# Nanobody substitutions against the toxin YafO

A phenylalanine on one helix of YafO, a type II toxin-antitoxin toxin from Pseudomonadaceae, lies between the CDR1 and CDR3 loops of the nanobody studied here. All structures are predicted and every binding outcome is inferred from them, with nothing measured.

Target sequence: MPSVKVSDLFKEVSDWYAFYTVFHDYKLFGDLPDFFGRDEPLDLADMRHIHLARTAKIQARWSREKRQFNRTTPIGEPENDYWLIYAYDDVAEEYLLLTITGPDAHNRKEWGSYLRTILAEIVEPWILGRWTYPDID

Starting nanobody: QVQLQESGGGLVQAGGSLRLSCAASAADSLILSMGWYRQAPGKERAAAAAAYVGGRTWAADSVKGRFTISRDNAKNTVYLQMNSLKPEDTAVYYCAAVTLADFDNKYWGQGTQVTVSS

Predicted structure:
């Protein structure tokens, strides 16, 4: 059974435990919350992202979507464009929570160098086994 | 723009029970967590218990087994059942909430006084 770990960077996210518990149950038991949307790779090695439904209106719309892939932030609302960033090691069967990006998470000029730094300094060493993270629960 | 209203505080004898309630209103975003902090005279505000959107709860060691937090997501309301109260539980109890839209900030209620007499 896969495990879910939390990076030191993610522990700097306010209320990180709330995100951890929901992410854990989603990945391990398939409990998809209404505020989790499209879950896709970032084209940054093993890094992935989940769209977040920032407002109750977006969340209500997503609860009616047939496919999780279609749960995206409305066009023209960059203030509501937030992503949960994580990585997955398919050899170790381990998820690692990294950060939340936003607003305007799709803006590569704003977020791209930050995400590349996370890949180089956190994700790559972790994949290579240079460090591990303790169990949360 | 979340507003928190506490209720249920008061005076109780040691060994007694109280139930605190906190209702969140005007929430335009998912509430990720709701919880209770307490501040005894001359002390810093400290976390007592929390309830998270995924159903998990937490309680500080000093109250574990005596205080139980519960949450009604439909009403955006959290309850703190306080049993076996001790004089050292005397404090102002503050409700707090964190929303998804503004998760870097904590919203606070006005506080409700709990006084436990010996």
């Amino acid at each position: 059974m896969p495990s879910v770990k939390v990076s030191d960077l993610f522990k700097e996210v306010s209320d990180w435990y709330a995100f951890y518990t929901v992410f854990h149950d989603y990945k391990l038991f398939g409990d998809l919350p209404d505020f989790f949307g499209r879950d896709e790779p970032l084209d940054l090695a093993d890094m992935r992202h989940i769209h977040l439904a920032r407002t109750a209106k977006i969340q209500a719309r997503w609860s009616r979507e047939k496919r999780q892939f279609n749960r995206t932030t409305p066009i023209g609302e960059p203030e509501n464009d937030y992503w949960l960033i994580y990585a997955y090691d398919d050899v170790a069967e381990e998820y690692l929570l990294l950060t939340i990006t936003g607003p305007d998470a799709h803006n590569r000029k704003e977020w791209g160098s930050y995400l590349r730094t996370i890949l180089a300094e956190i994700v790559e060493p972790w994949i290579l086994g240079r460090w591990t993270y303790p169990d949360i629960d | 723009q979340v507003q928190l209203q506490e209720s249920g505080g008061g005076l109780v004898q040691a060994g007694g029970s109280l139930r605190l309630s906190c209702a969140a209103s005007a929430a335009d975003s998912l509430i990720l967590s709701m919880g209770w902090y307490r501040q005894a005279p001359g002390k810093e505000r400290a976390a007592a218990a929390a309830a998270y959107v995924g159903g998990r709860t937490w309680a500080a060691d000093s109250v574990k087994g005596r205080f139980t937090i519960s949450r009604d997501n439909a009403k955006n309301t959290v309850y703190l059942q306080m049993n076996s109260l001790k004089p050292e539980d005397t404090a102002v109890y503050y409700c707090a909430a964190v929303t998804l839209a503004d998760f870097d900030n904590k919203y606070w209620g006005q506080g409700t006084q709990v006084t436990v007499s010996s």

Numbering is sequential along each chain and follows no antibody scheme. The phenylalanine is target Phe19, initially met by binder Leu32, Leu100 and Phe103, while CDR2 lies along the same helix. Each mutant is built on and compared with the working design, the best one so far.

## 1. Leu30 to Tyr and Asp104 to Trp

Following Leu30 to Tyr and Asp104 to Trp, the target is predicted to be bound far worse. Before the change, Leu30 in CDR1 rests on target Phe35, and Asp104 in CDR3 grazes target Ser14. The mutant has no reliable placement, and either larger ring could be responsible.

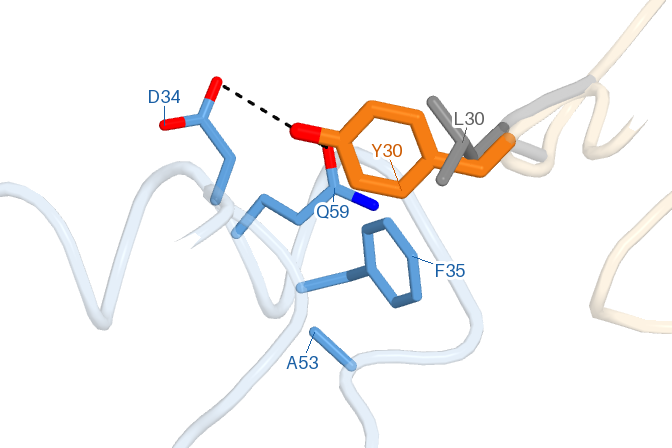
Leu30 to Tyr near target Phe35 and Gln59, with the old side chain gray, the new one orange and target residues blue. Here and below, any dashes link polar atoms that lie close in one sampled model; the text counts only contacts that most of the models share.

## 2. Gly54 to Ser and Val98 to Ile

Per the model, Gly54 to Ser with Val98 to Ile probably boosts affinity. Glycine makes no steady contact, whereas Ser54 in CDR2 sits against target Thr21 and hydrogen bonds to it. In CDR3, Ile98 keeps valine's contact with target Asp15. The new hydrogen bond is a plausible cause, though neither substitution is tested alone. Both enter the working design.

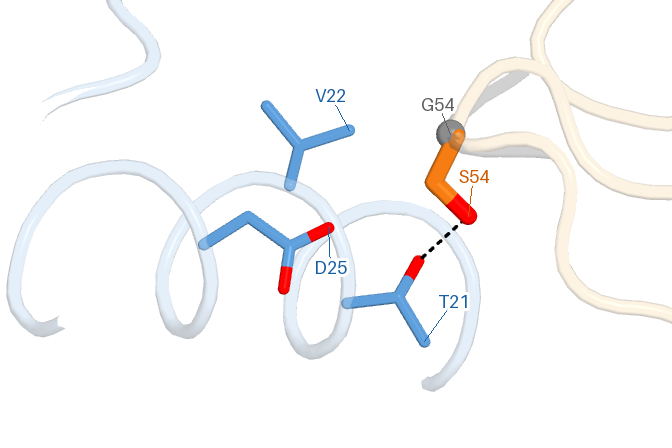
Gly54 to Ser beside target Thr21, Val22 and Asp25.

## 3. Ser29 to Ile and Leu32 to Met

For Ser29 to Ile with Leu32 to Met, both in CDR1, the computed call is strongly unfavorable. Ser29 hydrogen bonds to the backbone of target Arg54, and Leu32 lies against target Phe19 and Phe35. The mutant cannot be docked convincingly. Losing the hydroxyl or swapping in a more flexible chain could each contribute.

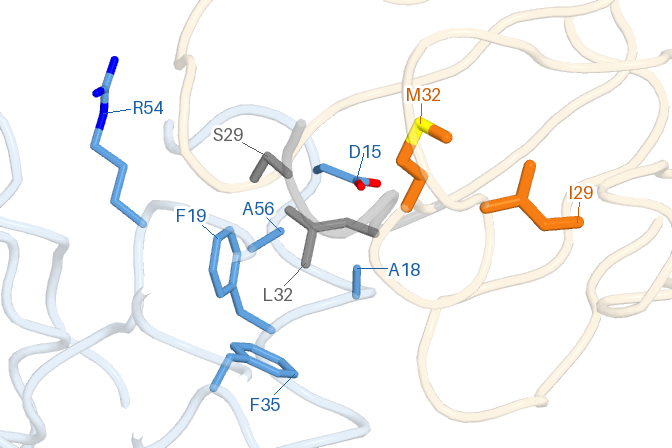
Leu32 to Met and Ser29 to Ile, laid onto the earlier pose, near target Phe19, Phe35 and Arg54.

## 4. Leu100 to Phe

For the Leu100 to Phe mutant, predicted affinity falls sharply. The CDR3 leucine touches target Phe19, Phe35 and Arg54, and the ring trades Phe35 for target Leu52 and Ala53. Binder Phe103 gains a backbone hydrogen bond to target Ser14 but loses target Phe19 and Ile100. The extra bulk appears to unsettle the hydrophobic cluster.

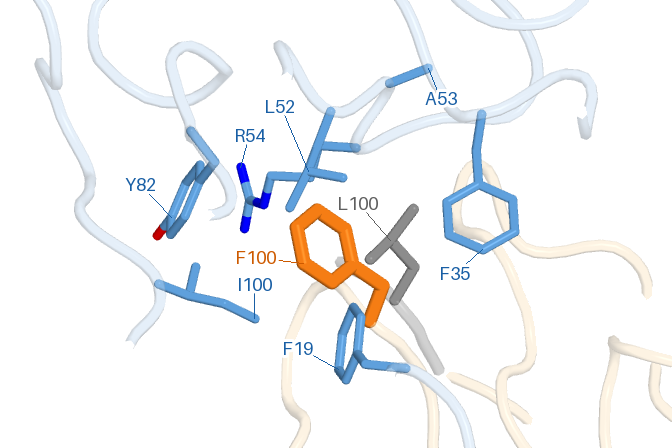
Leu100 to Phe among target Phe19, Phe35, Leu52, Ala53 and Arg54.

## 5. Arg56 to Leu

Following Arg56 to Leu, the nanobody is expected to bind much more weakly. This CDR2 arginine runs along target Thr21 and forms a salt bridge with target Asp25. Leucine has neither the reach nor the charge, which may be why no dependable complex emerges.

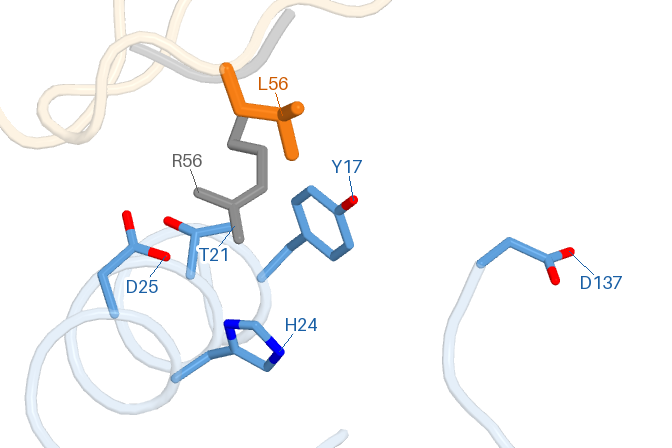
Arg56 to Leu near target Thr21, His24, Asp25 and Asp137.

## 6. Lys106 to Gln

After Lys106 to Gln, the target is predicted to be bound better. The substitution removes a positive charge from CDR3, but neither side chain steadily touches the target, so contacts do not explain the gain. Gln106 is carried forward.

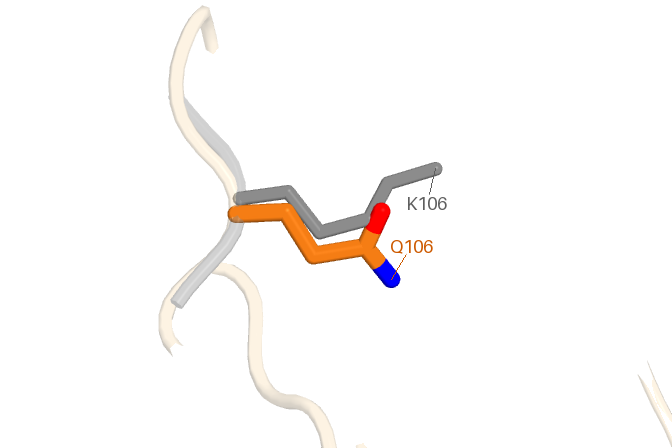
Lys106 to Gln, with no target residue close enough to draw.

## 7. Tyr52 to Asp

Per the model, Tyr52 to Asp probably lowers affinity a great deal. The CDR2 tyrosine covers target Tyr17 and Ala18, and the mutant's position is uncertain. A short, charged side chain seems a poor cover for this largely nonpolar surface.

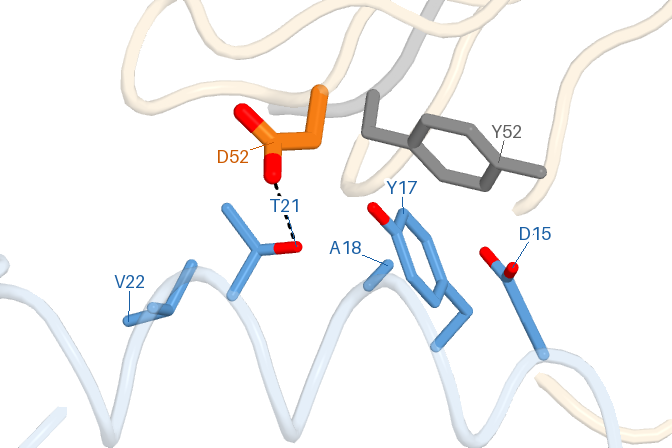
Tyr52 to Asp near target Asp15, Tyr17 and Ala18.

## 8. Tyr52 to Ile

For Tyr52 to Ile, the computed call is strongly unfavorable. Isoleucine still meets target Tyr17 and Ala18, so the contact partners do not account for the loss. Hydrophobicity alone appears insufficient, perhaps because a broad ring fits more closely.

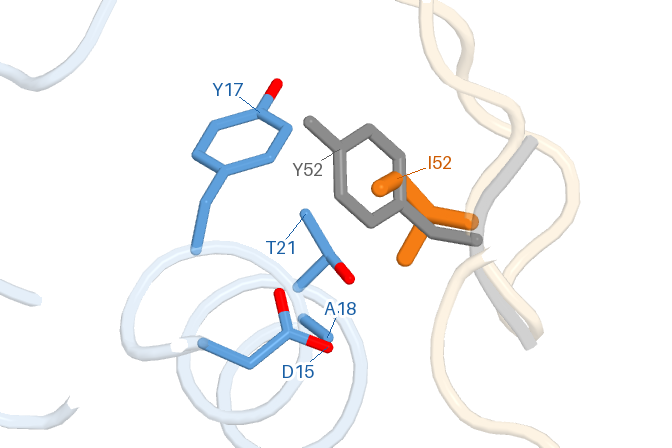
Tyr52 to Ile beside target Tyr17 and Ala18.

## 9. Leu32 to Glu

With Leu32 to Glu, predicted affinity falls steeply. Leucine lies against target Phe19, while the mutant finds no credible binding position. Burying a carboxylate beside that ring, close to target Asp15, is likely to be costly.

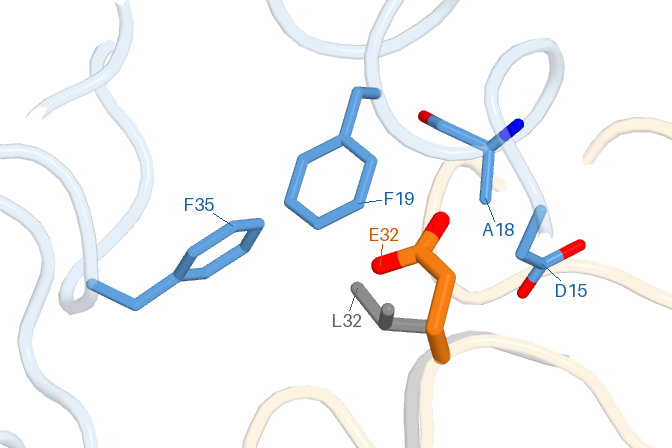
Leu32 to Glu, laid onto the earlier pose, near target Asp15, Phe19 and Phe35.

## 10. Tyr52 to Leu

Following Tyr52 to Leu, the nanobody is expected to bind far more weakly. No well-defined complex remains in which to look for the contacts with target Tyr17 and Ala18. As with isoleucine, an aliphatic chain seems unable to stand in for tyrosine.

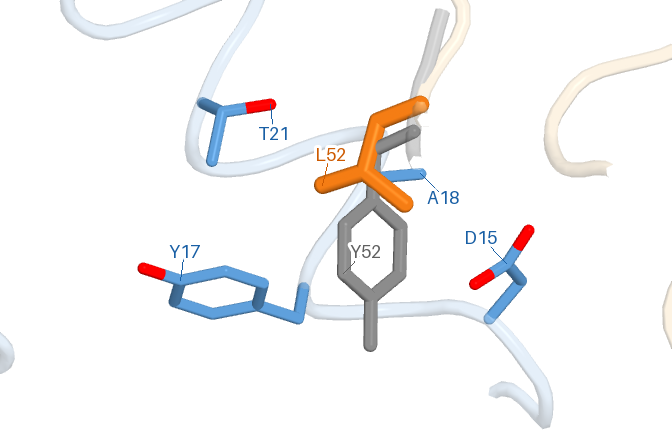
Tyr52 to Leu near target Tyr17, Ala18 and Thr21.

## 11. Ser29 to Phe

After Ser29 to Phe, the target is predicted to be bound far worse. Serine only brushes target Arg54 in the working design, and phenylalanine finds no lasting partner. So small a contact hardly explains the drop, though the loop may need a small or polar residue here.

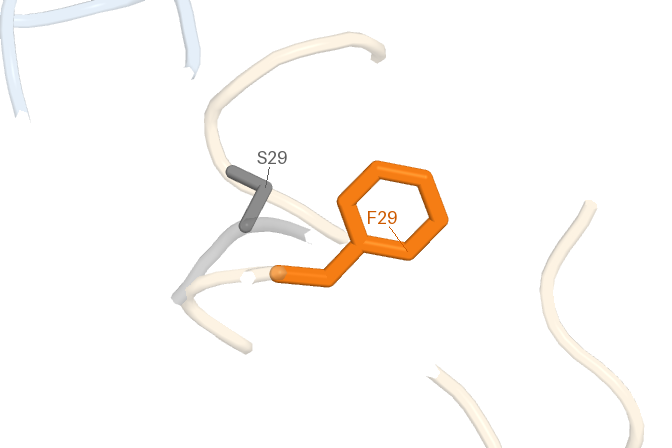
Ser29 to Phe, with the old binder laid onto the new pose and no target residue close enough to draw.

## 12. Leu30 to Val and Leu32 to Ile

Per the model, Leu30 to Val with Leu32 to Ile probably leaves affinity about unchanged. Val30 retains target Phe35, and Ile32 retains target Phe19 while adding Asp15 and Ala18. Binder Arg56 also gains a salt bridge with target Asp137. These branched, nonpolar replacements seem to do the same job as the leucines, which stay in the working design.

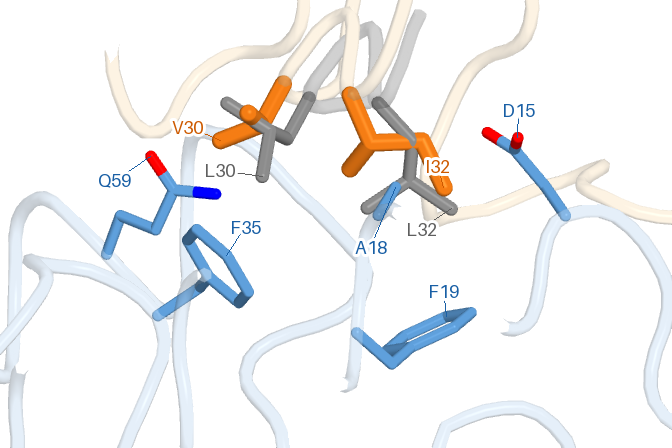
Leu32 to Ile and Leu30 to Val near target Ala18, Phe19 and Phe35.

## 13. Tyr52 to His

For Tyr52 to His, the computed call is strongly unfavorable. Histidine keeps target Tyr17 but loses Ala18, and binder Asp104 loses its hydrogen bond to target Ser14. A smaller, more polar ring apparently cannot replace tyrosine either.

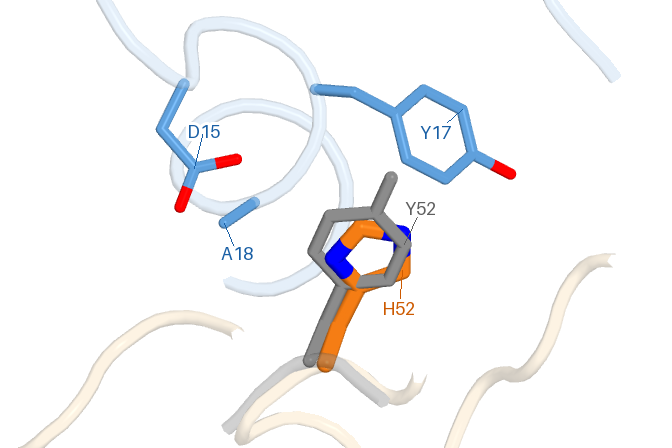
Tyr52 to His near target Asp15, Tyr17 and Ala18.

## 14. Ser54 to Phe

For the Ser54 to Phe mutant, predicted affinity falls a long way. Serine fits against target Thr21 with a hydrogen bond, whereas the mutant has no trustworthy placement. Since glycine also allows a complex, crowding against the helix is a likelier cause than the missing hydroxyl alone.

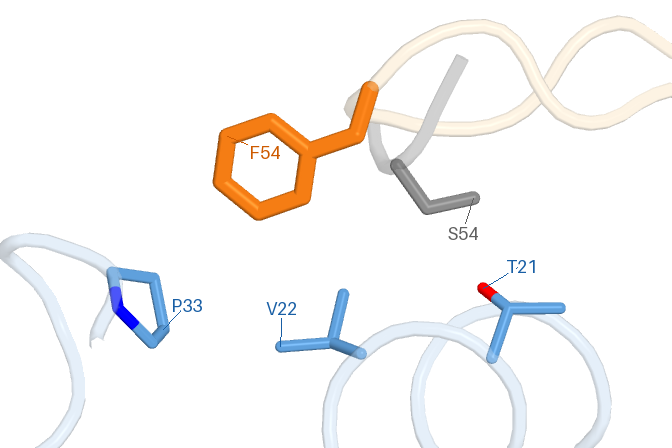
Ser54 to Phe near target Thr21, Val22 and Pro33.

## 15. Asp28 to Asn and Asp104 to Phe

Following Asp28 to Asn and Asp104 to Phe, the nanobody is expected to bind much more weakly. Asp28 in CDR1 skims target Ala56, and Asp104 hydrogen bonds to target Ser14. The mutant's orientation is unresolved. As in the first mutant, a ring at position 104 accompanies a large loss, but its effect is not isolated.

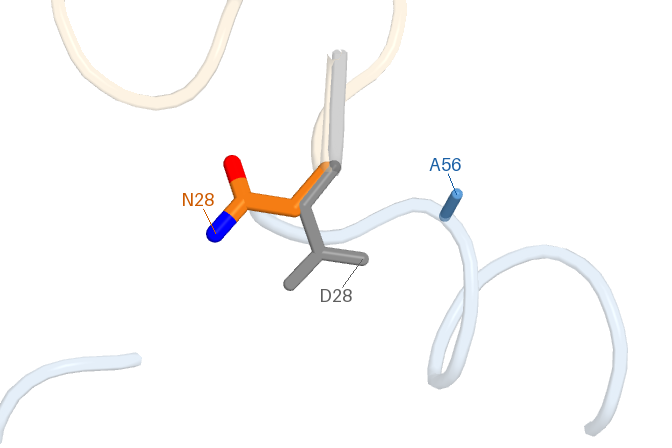
Asp28 to Asn beside target Ala56.

## 16. Leu30 to Gly

After Leu30 to Gly, the target is predicted to be bound about as well as before. The contact with target Phe35 disappears, and glycine just reaches target Gln59. New backbone hydrogen bonds, linking binder Ser29 to target Gln59 and binder Leu100 to target Arg54, may compensate. The working design keeps leucine.

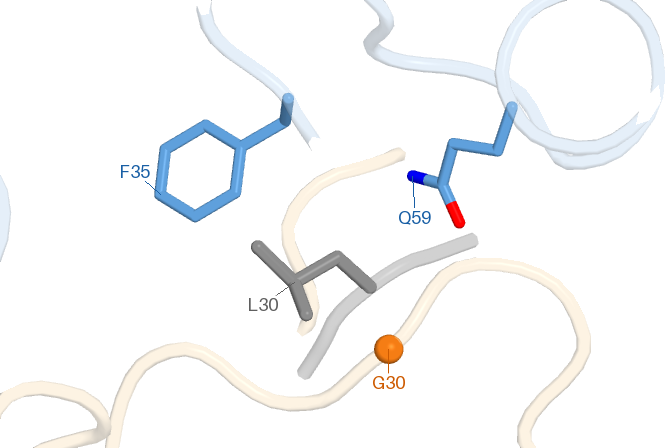
Leu30 to Gly near target Phe35 and Gln59.

## 17. Val53 to Ile

Per the model, Val53 to Ile probably boosts affinity. The CDR2 valine lightly touches target Val22, and isoleucine extends that light contact to target Phe35. Binder Leu30 also settles against target Gln59. The added carbon may fill a small nonpolar gap, and Ile53 joins the working design.

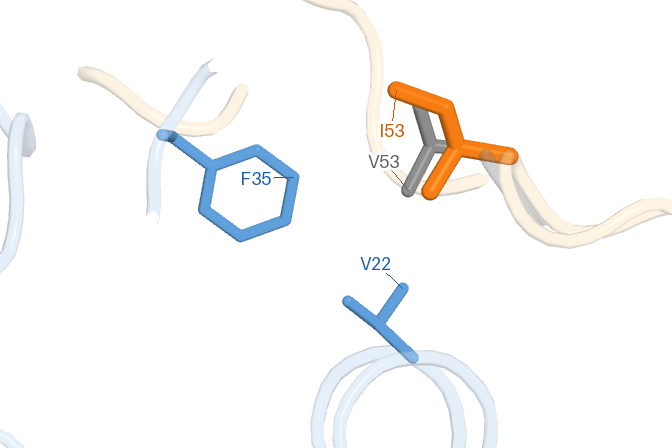
Val53 to Ile near target Val22 and Phe35.

## 18. Tyr52 to Val and Ile53 to Leu

For Tyr52 to Val with Ile53 to Leu, the computed call is strongly unfavorable. Tyr52 covers target Tyr17 and Ala18, and Ile53 grazes target Val22 and Phe35, but the mutant cannot be positioned reliably. The other position 52 results make the lost tyrosine the likelier cause, although Leu53 is not tested alone.

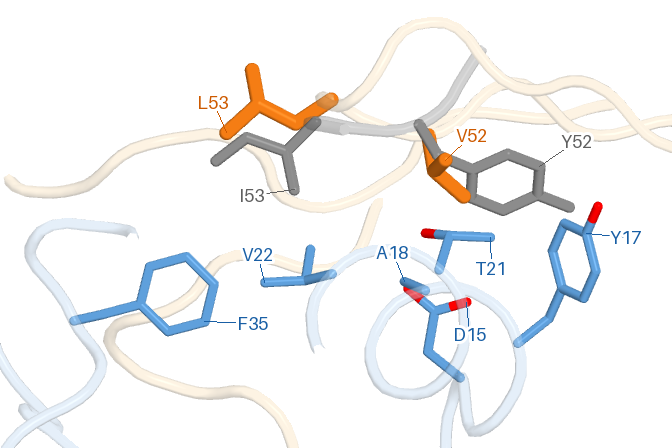
Tyr52 to Val and Ile53 to Leu near target Tyr17, Ala18, Val22 and Phe35.

## The resulting design

The best design is mutant 17, which carries Val53 to Ile, Gly54 to Ser, Val98 to Ile and Lys106 to Gln. It is predicted to bind far better than the starting nanobody, with a confidently modelled interface.

Final sequence: QVQLQESGGGLVQAGGSLRLSCAASAADSLILSMGWYRQAPGKERAAAAAAYISGRTWAADSVKGRFTISRDNAKNTVYLQMNSLKPEDTAVYYCAAITLADFDNQYWGQGTQVTVSS

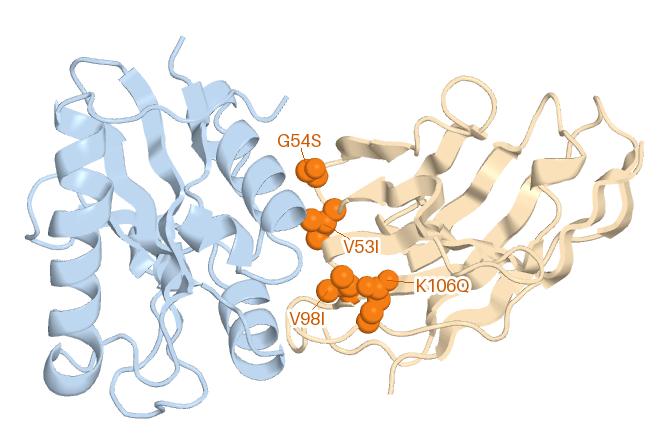
The whole final complex, with the target pale blue, the binder pale orange and side chains that differ from the start as orange spheres.

## What the target wants

The predictions favor a hydrophobic cluster around target Phe19 and Phe35, built from binder Leu32, Leu100 and Phe103. Isoleucine is tolerated at position 32 alongside Val30, and position 30 even accepts glycine.

Along the target helix, they favor binder Tyr52 over Tyr17 and Ala18, Ile53 near Val22 and Phe35, a small Ser54 against Thr21, and Arg56 reaching His24, Asp25 and Asp137. In the final model, polar contacts also join binder Ser29 to target Gln59, Ser33 to Asp15, and Asp104 to Ser14 and Arg54. Gln106 is favored without a visible contact.

The predictions argue against replacing binder Tyr52, putting an acid at position 32, swapping Arg56 for a short nonpolar chain, or placing phenylalanine at 29, 54 or 100. Rings at 104 are also suspect, though they appear only in paired substitutions.